Target, a serine hydrolase domain-containing protein from Dothideomycetes (possibly one domain of it): MTRSGEDYNNNNSNGSAKPTLLAFHGSGSNATVHTVQLARLTRLLKQHFEIESLQAPFPSPAGPGILPFFDGCGPFYRWLPPSEKITLEGMRRGDSTSALSPEVESLVRDAVKAARSRGSRVVGLVGFSQGTKVVAGLLRGSEVVRAAREETGKLDEGTEWCDFGFGLSICGSYAPPLVPQGVLAHSGLTAERREEVLGRKIRTPTFHVQGRQDEWKWAGEGLIAGHYEVGEGMSEVVEWEMGHHYPVPVGDSERVRDWMVEQLGRVEGKRV
Binder, the starting minibinder of 67 residues: ELELFDSLLSSIKDLVKQKDISSDIKKVLKIALINLFKWLQKKEKDGGDDSGFNEDEFYDIFKQLFD

The site on the target combines helix residues, from Thr32 to Lys46, with loop residues around Phe69, Cys73 and His245. It offers three kinds of surface: the aromatic pair Phe69 and Phe70, the positive charges of Arg40 and Arg43, and exposed loop backbone at Pro68, Phe69, Asp71 and Gly243. The binder meets it with two helices. Helix 1 carries Leu4, Phe5, Leu8, Ser11, Asp14 and Leu15; helix 2 carries Val28, Ala32, Asn35, Leu36 and Trp39. Nothing here has been tested at the bench: the structures are modelled, and each effect is judged from how a structure prediction model rates the interface. Each variant is compared with the current lead, which at first is the starting design.

Problem: The edit is aspartate 24 to glutamine, early in binder helix 2. Asp24 only grazes the target's Thr32. What does removing its negative charge do?

Solution: The predicted effect is neutral, and the lead stays as it is. Gln24 grazes Thr32 just as lightly, so a position with so little contact probably has little to offer through either side chain.

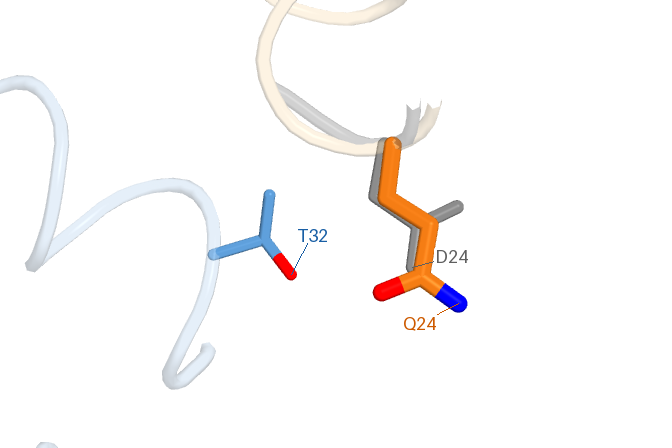
Aspartate 24 to glutamine beside target Thr32, with the old side chain in gray, the new one in orange and the target in blue. The close-ups each come from a single predicted structure, whose polar contacts are dashed; the discussion ignores those that don't recur across predictions.

Problem: Two edits come together: serine 10 to alanine in helix 1 and leucine 29 to tryptophan in helix 2. Ser10 rests on the target's Arg40, and Leu29 on its Val36. How does the pair rank?

Solution: It ranks level with the lead, which is kept. Ala10 has only slight contact with Arg40 and Val248, while Trp29 still covers Val36. Binder Asp14 now forms a salt bridge with Arg40, and Ser11 hydrogen-bonds to the backbone of Gln37. These gains may offset the weaker contact at position 10, but the pairing hides each edit's share.

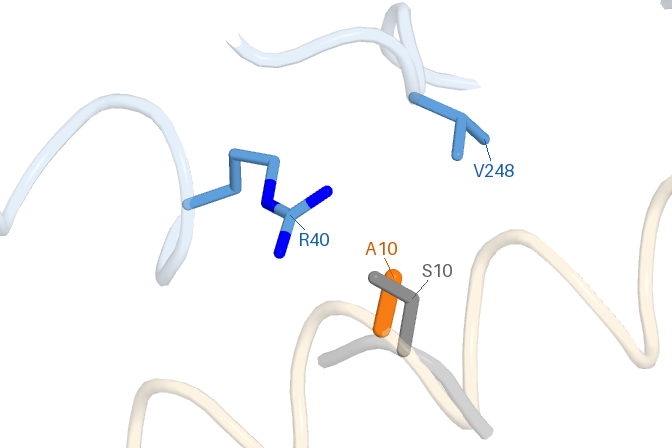
Serine 10 to alanine, near target Arg40 and Val248.

Problem: Near the start of helix 1, glutamate 3 becomes glutamine and leucine 4 becomes histidine. Glu3 hydrogen-bonds to the backbone of the target's Gly243; Leu4 lies against Gly65, Phe69 and His245. Do the new polar groups suit this corner?

Solution: No real change in affinity is expected, and neither edit is carried forward. Gln3 keeps the hydrogen bond to Gly243 and adds contact with His245. His4 touches Phe69 and His244. Glutamine is uncharged yet still polar, which may be why the bond survives.

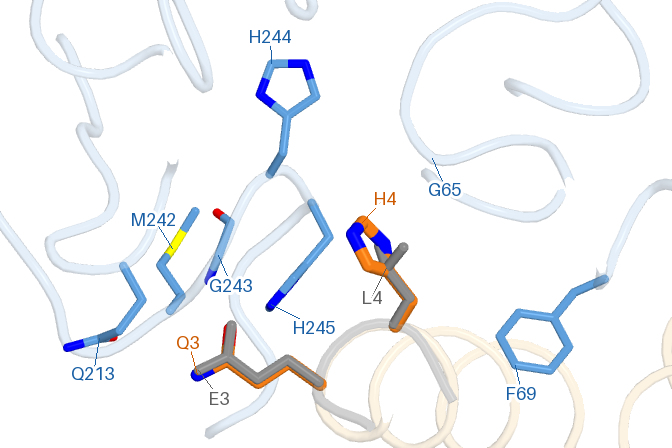
Glutamate 3 to glutamine and leucine 4 to histidine, among target residues including Phe69, Gly243, His244 and His245.

Problem: Phenylalanine 5, in helix 1, sits against the target's Phe69. The edit is phenylalanine 5 to histidine, a smaller and more polar ring. Does the exchange matter?

Solution: The variant and the lead are predicted to be about equal, so phenylalanine stays. His5 still sits against Phe69, perhaps because it too is a flat aromatic ring.

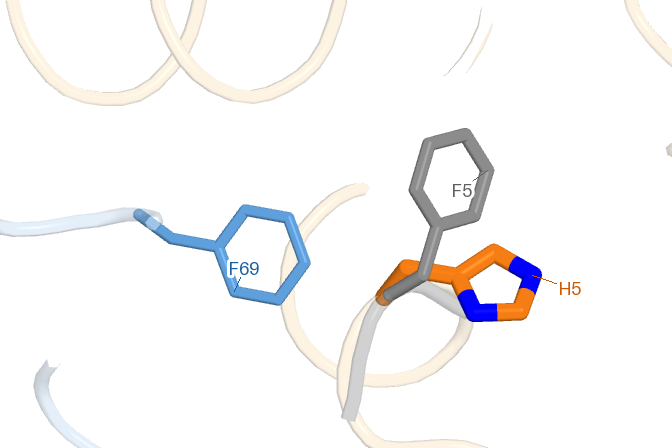
Phenylalanine 5 to histidine, facing target Phe69.

Problem: The edit is leucine 4 to glutamine, alone this time. Leu4 is in contact with Gly65, Phe69 and His245 of the target. What follows from putting a polar chain there?

Solution: Its rank is essentially unchanged, and Leu4 remains in the lead. Gln4 makes only faint contact with Gly65, Phe69, His244 and His245. The contacts look poorer, yet the prediction does not register a loss; they do not explain why.

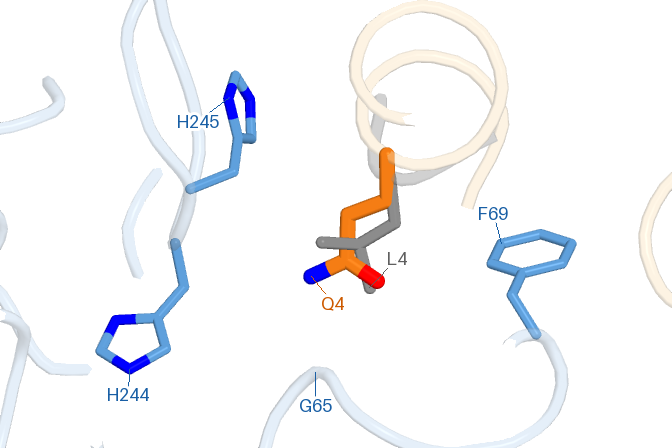
Leucine 4 to glutamine, near target Gly65, Phe69, His244 and His245.

Problem: Helix 1 takes two edits, phenylalanine 5 to valine and serine 11 to asparagine. Phe5 lies on the target's Phe69; Ser11 touches Val36 and hydrogen-bonds to Arg40. What is the combined effect?

Solution: The prediction shows no clear shift either way, and both edits are dropped. Val5 still meets Phe69. Asn11 hydrogen-bonds to the backbone of Val36, Gln37 and Arg40, and touches Ala39 as well. Its longer polar side chain plausibly explains the added bonds, but they bring no predicted advantage to the pair.

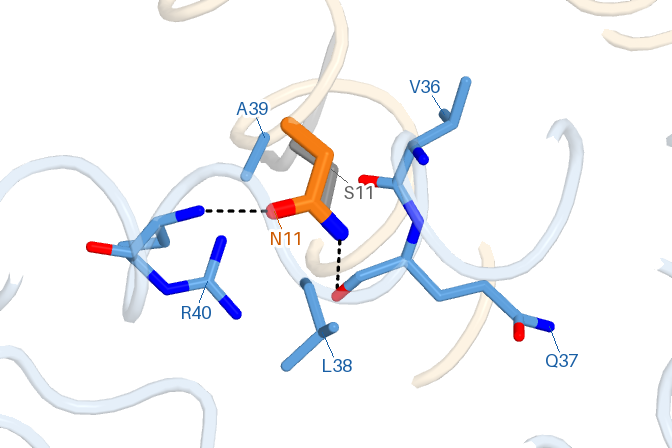
Serine 11 to asparagine, near target Val36, Gln37, Leu38, Ala39 and Arg40.

Problem: Leucine 8 to aspartate and leucine 15 to valine are made together, both in helix 1. Leu8 covers the target's Phe69 and Phe70, and Leu15 covers Val36 and Ala39. How does the interface respond?

Solution: The predicted effect is strongly negative, and the lead is unchanged. Asp8 reaches only Phe69, Val15 has no steady contact, and binder residues Leu4 and Trp39 lose their hold on Phe69. A negative charge is a poor match for an aromatic surface, which is a likely contributor, though the loss cannot be assigned to one edit.

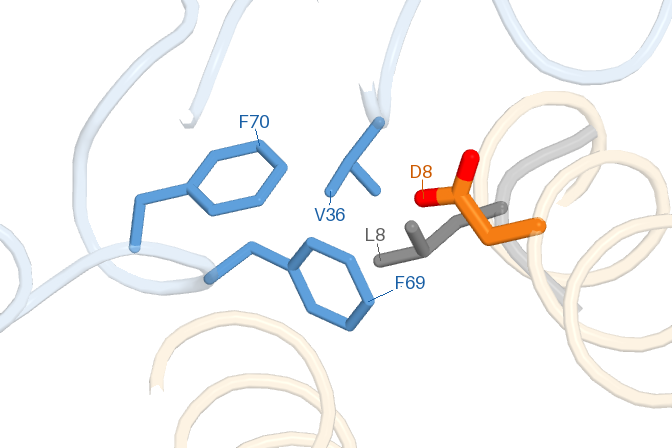
Leucine 8 to aspartate, with the old binder laid onto the new pose, near target Val36, Phe69 and Phe70.

Problem: The edit is serine 7 to alanine, in helix 1. Ser7 hydrogen-bonds to the target's Arg40 through both its side chain and its backbone, and touches His245. What happens when the hydroxyl goes?

Solution: The variant ranks better and becomes the current lead, so Ala7 is carried forward. Ala7 keeps its contact with His245 but loses both bonds to Arg40. Binder Asp14 now forms a salt bridge with Arg40; this pairing of opposite charges may make up for the lost bonds.

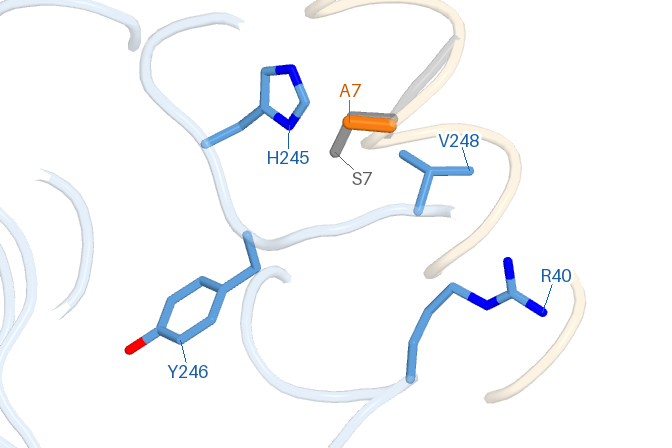
Serine 7 to alanine, near target Arg40, His245, Tyr246 and Val248.

Problem: Leucine 4 to alanine in helix 1 is joined by leucine 36 to methionine in helix 2. Leu4 touches the target's Gly65, Phe69 and His245; Leu36 sits on Phe69. Can both be exchanged?

Solution: The pair is expected neither to enhance nor to reduce affinity noticeably, and the lead keeps both leucines. The short Ala4 just reaches Phe69 and His245. Met36 remains on Phe69, as might be expected of another nonpolar side chain.

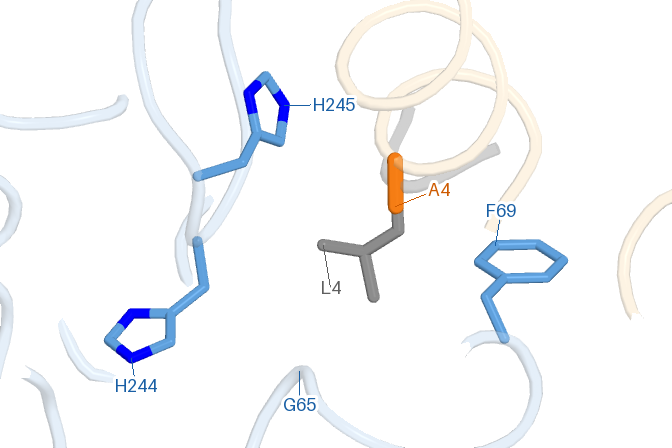
Leucine 4 to alanine, near target Gly65, Phe69, His244 and His245.

Problem: The edits are serine 11 to proline, in the middle of helix 1, and leucine 36 to tyrosine, in helix 2. In the current lead Ser11 lightly touches Val36, Gln37, Ala39 and Arg40 of the target, and Leu36 lies on Phe69. What does the model make of them?

Solution: This variant ranks far worse, and the lead stands. Pro11 touches Ala39, and Tyr36 still meets Phe69. Glu3 gains contacts with Met242 and His245, but Leu4 loses His245, Phe5 loses Phe69 and Ser10 loses Arg40. Proline commonly disrupts helices, which could account for the changes along helix 1, although the tyrosine's part is not separated out.

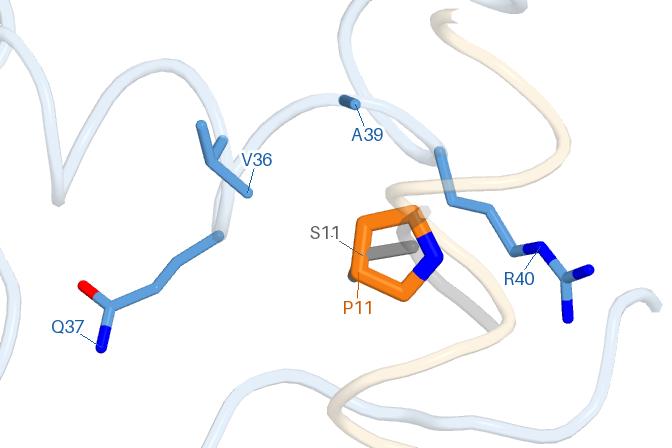
Serine 11 to proline, near target Val36, Gln37, Ala39 and Arg40.

Problem: Alanine 32, in helix 2, contacts the target's Phe70. The edit is alanine 32 to leucine. Does a larger nonpolar side chain help here?

Solution: It ranks about even with the lead, and alanine is retained. Leu32 covers both Phe69 and Phe70, and Ala7 and Ser11 gain hydrogen bonds to Arg40. Against that, Glu3 loses its bond to Gly243 and Asp14 its salt bridge with Arg40. Gains and losses may roughly cancel.

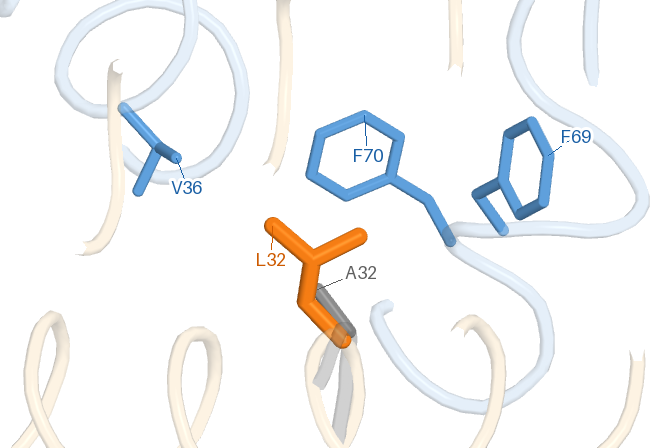
Alanine 32 to leucine, near target Val36, Phe69 and Phe70.

Problem: Two helix 1 edits are combined: glutamate 3 to leucine and aspartate 14 to glutamate. Glu3 touches the target's Gln213 and hydrogen-bonds to the backbone of Gly243. Asp14 contacts Arg40 and Arg43, with a salt bridge to Arg40. Which way does the prediction move?

Solution: The predicted effect is positive, and both edits enter the current lead. Leu3 keeps Gln213 but gives up the bond to Gly243. Glu14 contacts Ala39, Arg40 and Arg43, now with its salt bridge to Arg43. Glutamate keeps the negative charge on a longer chain, which may suit the two arginines, but the improvement belongs to the pair.

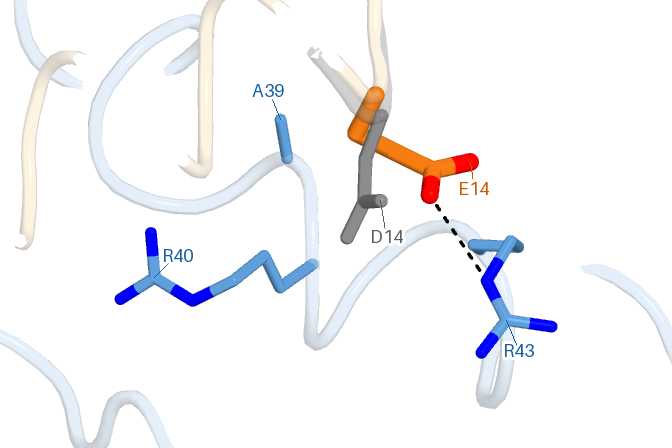
Aspartate 14 to glutamate, near target Ala39, Arg40 and Arg43.

Problem: In helix 2, isoleucine 31 becomes threonine and tryptophan 39 becomes tyrosine. Ile31 touches the target's Gly72 and Cys73, while Trp39 sits on Phe69. How much depends on these two side chains?

Solution: Little, by this prediction: the variant matches the lead, which keeps its isoleucine and tryptophan. Thr31 and Tyr39 touch the same target residues as before. Tyrosine is still aromatic, which may help it stay on Phe69.

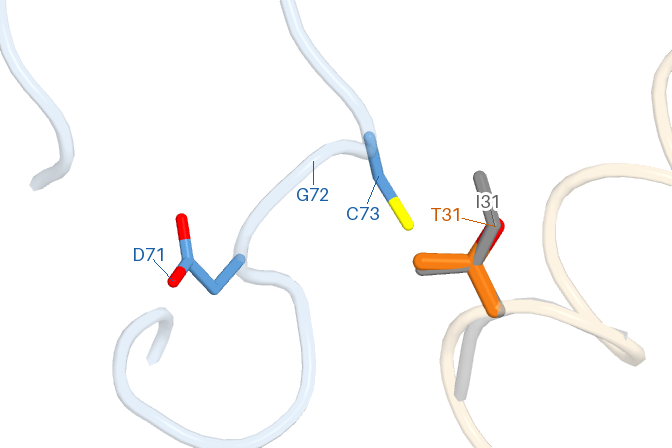
Isoleucine 31 to threonine, near target Asp71, Gly72 and Cys73.

Problem: The edit is isoleucine 25 to threonine, in helix 2. Ile25 rests on the target's Thr32, Thr35 and Val36. What does a smaller, more polar side chain do?

Solution: The expected affinity is nearly unchanged, and isoleucine stays. Thr25 only skims the same three residues, as its smaller size might suggest. The thinner contact does not show up as a penalty.

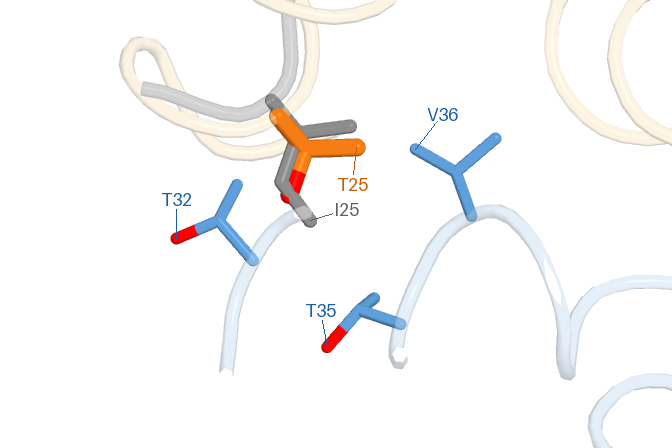
Isoleucine 25 to threonine, near target Thr32, Thr35 and Val36.

Problem: Helix 1 receives leucine 3 to phenylalanine and leucine 8 to lysine. Leu3 touches the target's Gln213; Leu8 covers Phe69 and Phe70. What is the outcome?

Solution: The pair is expected to reduce affinity sharply, so neither edit is kept. Yet the contacts look richer: Phe3 reaches Gln213, Glu241, Met242 and His245, with a backbone hydrogen bond to His245, and Lys8 bonds to the backbone of Gly65 while still touching both phenylalanines. Placing a charge among aromatic side chains may be costly, but the contacts alone do not explain the drop.

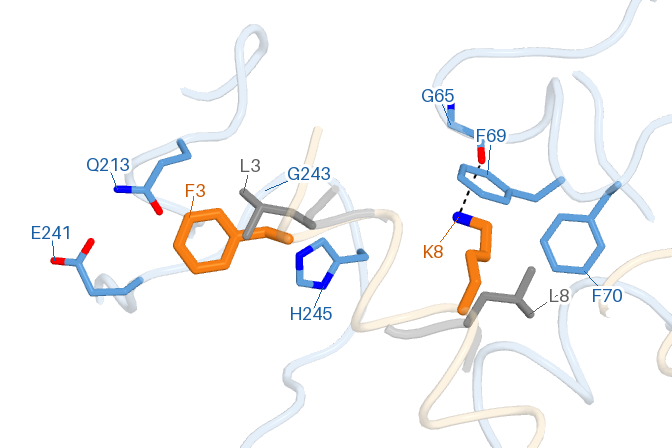
Leucine 3 to phenylalanine and leucine 8 to lysine, among target residues including Gly65, Phe69, Phe70, Gln213 and His245.

Problem: Position 24, in helix 2, is edited from aspartate to lysine, reversing its charge. Asp24 barely meets the target's Thr32. Does the sign of the charge count?

Solution: Apparently not: the predicted effect is flat, and aspartate remains. Lys24 meets Thr32 no more firmly, consistent with a position at the margin of the interface.

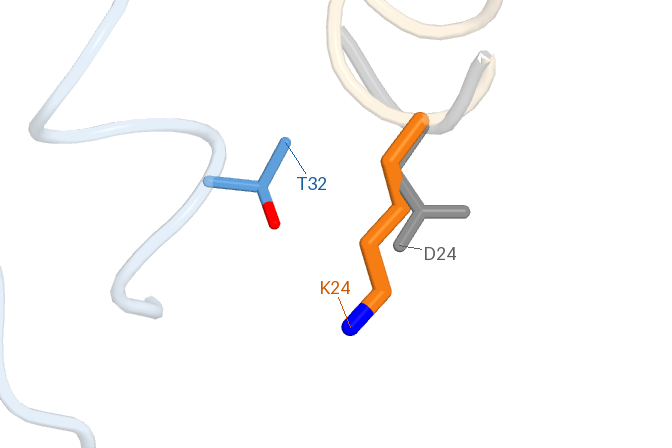
Aspartate 24 to lysine, beside target Thr32.

Problem: Glutamate 1 to methionine, in the loop before helix 1, is paired with tryptophan 39 to tyrosine in helix 2. Glu1 touches the target's Pro68, and Trp39 touches Phe69. Does the pair shift the ranking?

Solution: It holds the same rank, and the lead does not change. Met1 touches Phe69 as well as Pro68, and Tyr39 stays on Phe69. Methionine's nonpolar chain may favor the extra contact, but no predicted benefit follows.

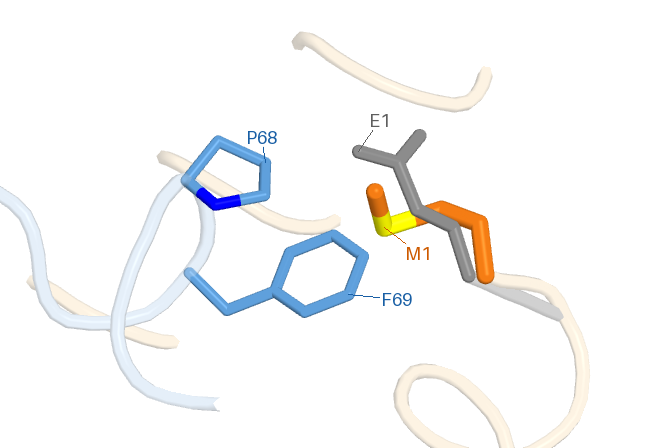
Glutamate 1 to methionine, near target Pro68 and Phe69.

Problem: The edit is serine 10 to threonine, in helix 1. Ser10 lies against the target's Arg40. Is there any use for one more methyl group?

Solution: The model sees no meaningful difference, and serine is kept. Thr10 touches Val248 as well as Arg40, probably through its added bulk, while binder Glu14 loses its packing against Arg40.

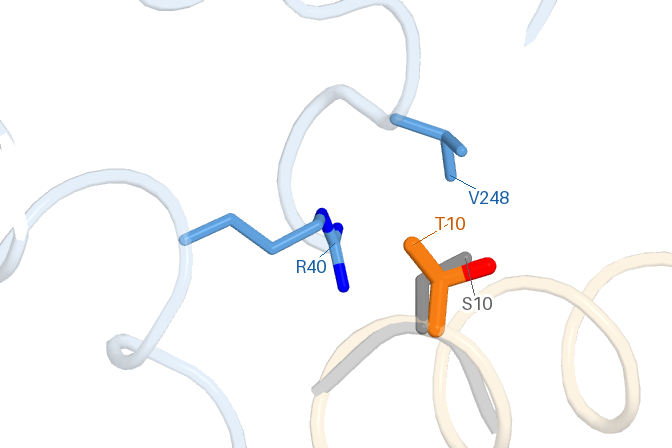
Serine 10 to threonine, near target Arg40 and Val248.

The overall best is therefore the lead carrying serine 7 to alanine, glutamate 3 to leucine and aspartate 14 to glutamate. It ranks better than the starting design, with a confidently predicted interface: ELLLFDALLSSIKELVKQKDISSDIKKVLKIALINLFKWLQKKEKDGGDDSGFNEDEFYDIFKQLFD

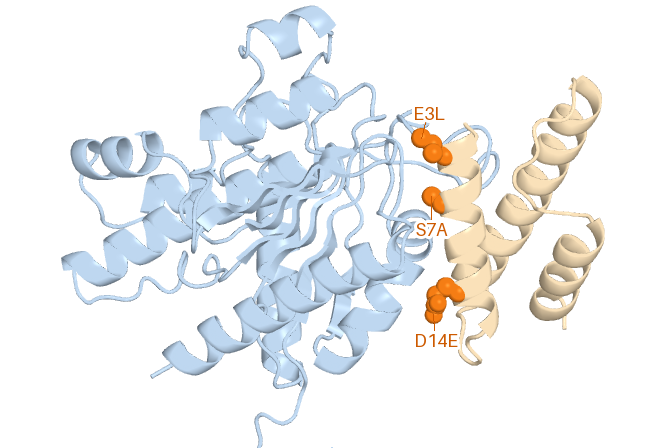
The whole final complex, with the target in pale blue, the binder in pale orange and the side chains that differ from the start as orange spheres.

What does this target want from a binder? The predictions favor a nonpolar helix 1 face against Phe69 and Phe70. Leucine at position 8 is the safest choice: both variants that put a charge there rank far worse, though each also carries another edit. Leucine 15 is best kept too, with the doubt that its only replacement came alongside aspartate 8. At position 7, small alanine is favored over serine, the clearest lesson because that edit stands alone. Near Arg40 and Arg43, position 14 suits a negative side chain, and glutamate with leucine 3 outranks aspartate with glutamate 3. Proline at position 11 is best avoided, although its variant also changes leucine 36; asparagine there is tolerated.

Elsewhere there is more freedom. Positions 4, 5, 10, 25 and 32 accept the replacements tried without a clear predicted change, as does the marginal position 24. On helix 2, tyrosine can stand in for tryptophan 39 against Phe69. Asn35, which hydrogen-bonds to the backbone of Pro68, Phe69 and Asp71, and Val28, which touches Thr32, Val36, Phe70 and Cys73, are never varied; their contacts are a reason to keep them, not proof that they are needed. Finally, more contacts do not guarantee a better predicted rank, so a new side chain should suit its surroundings as well as reach them.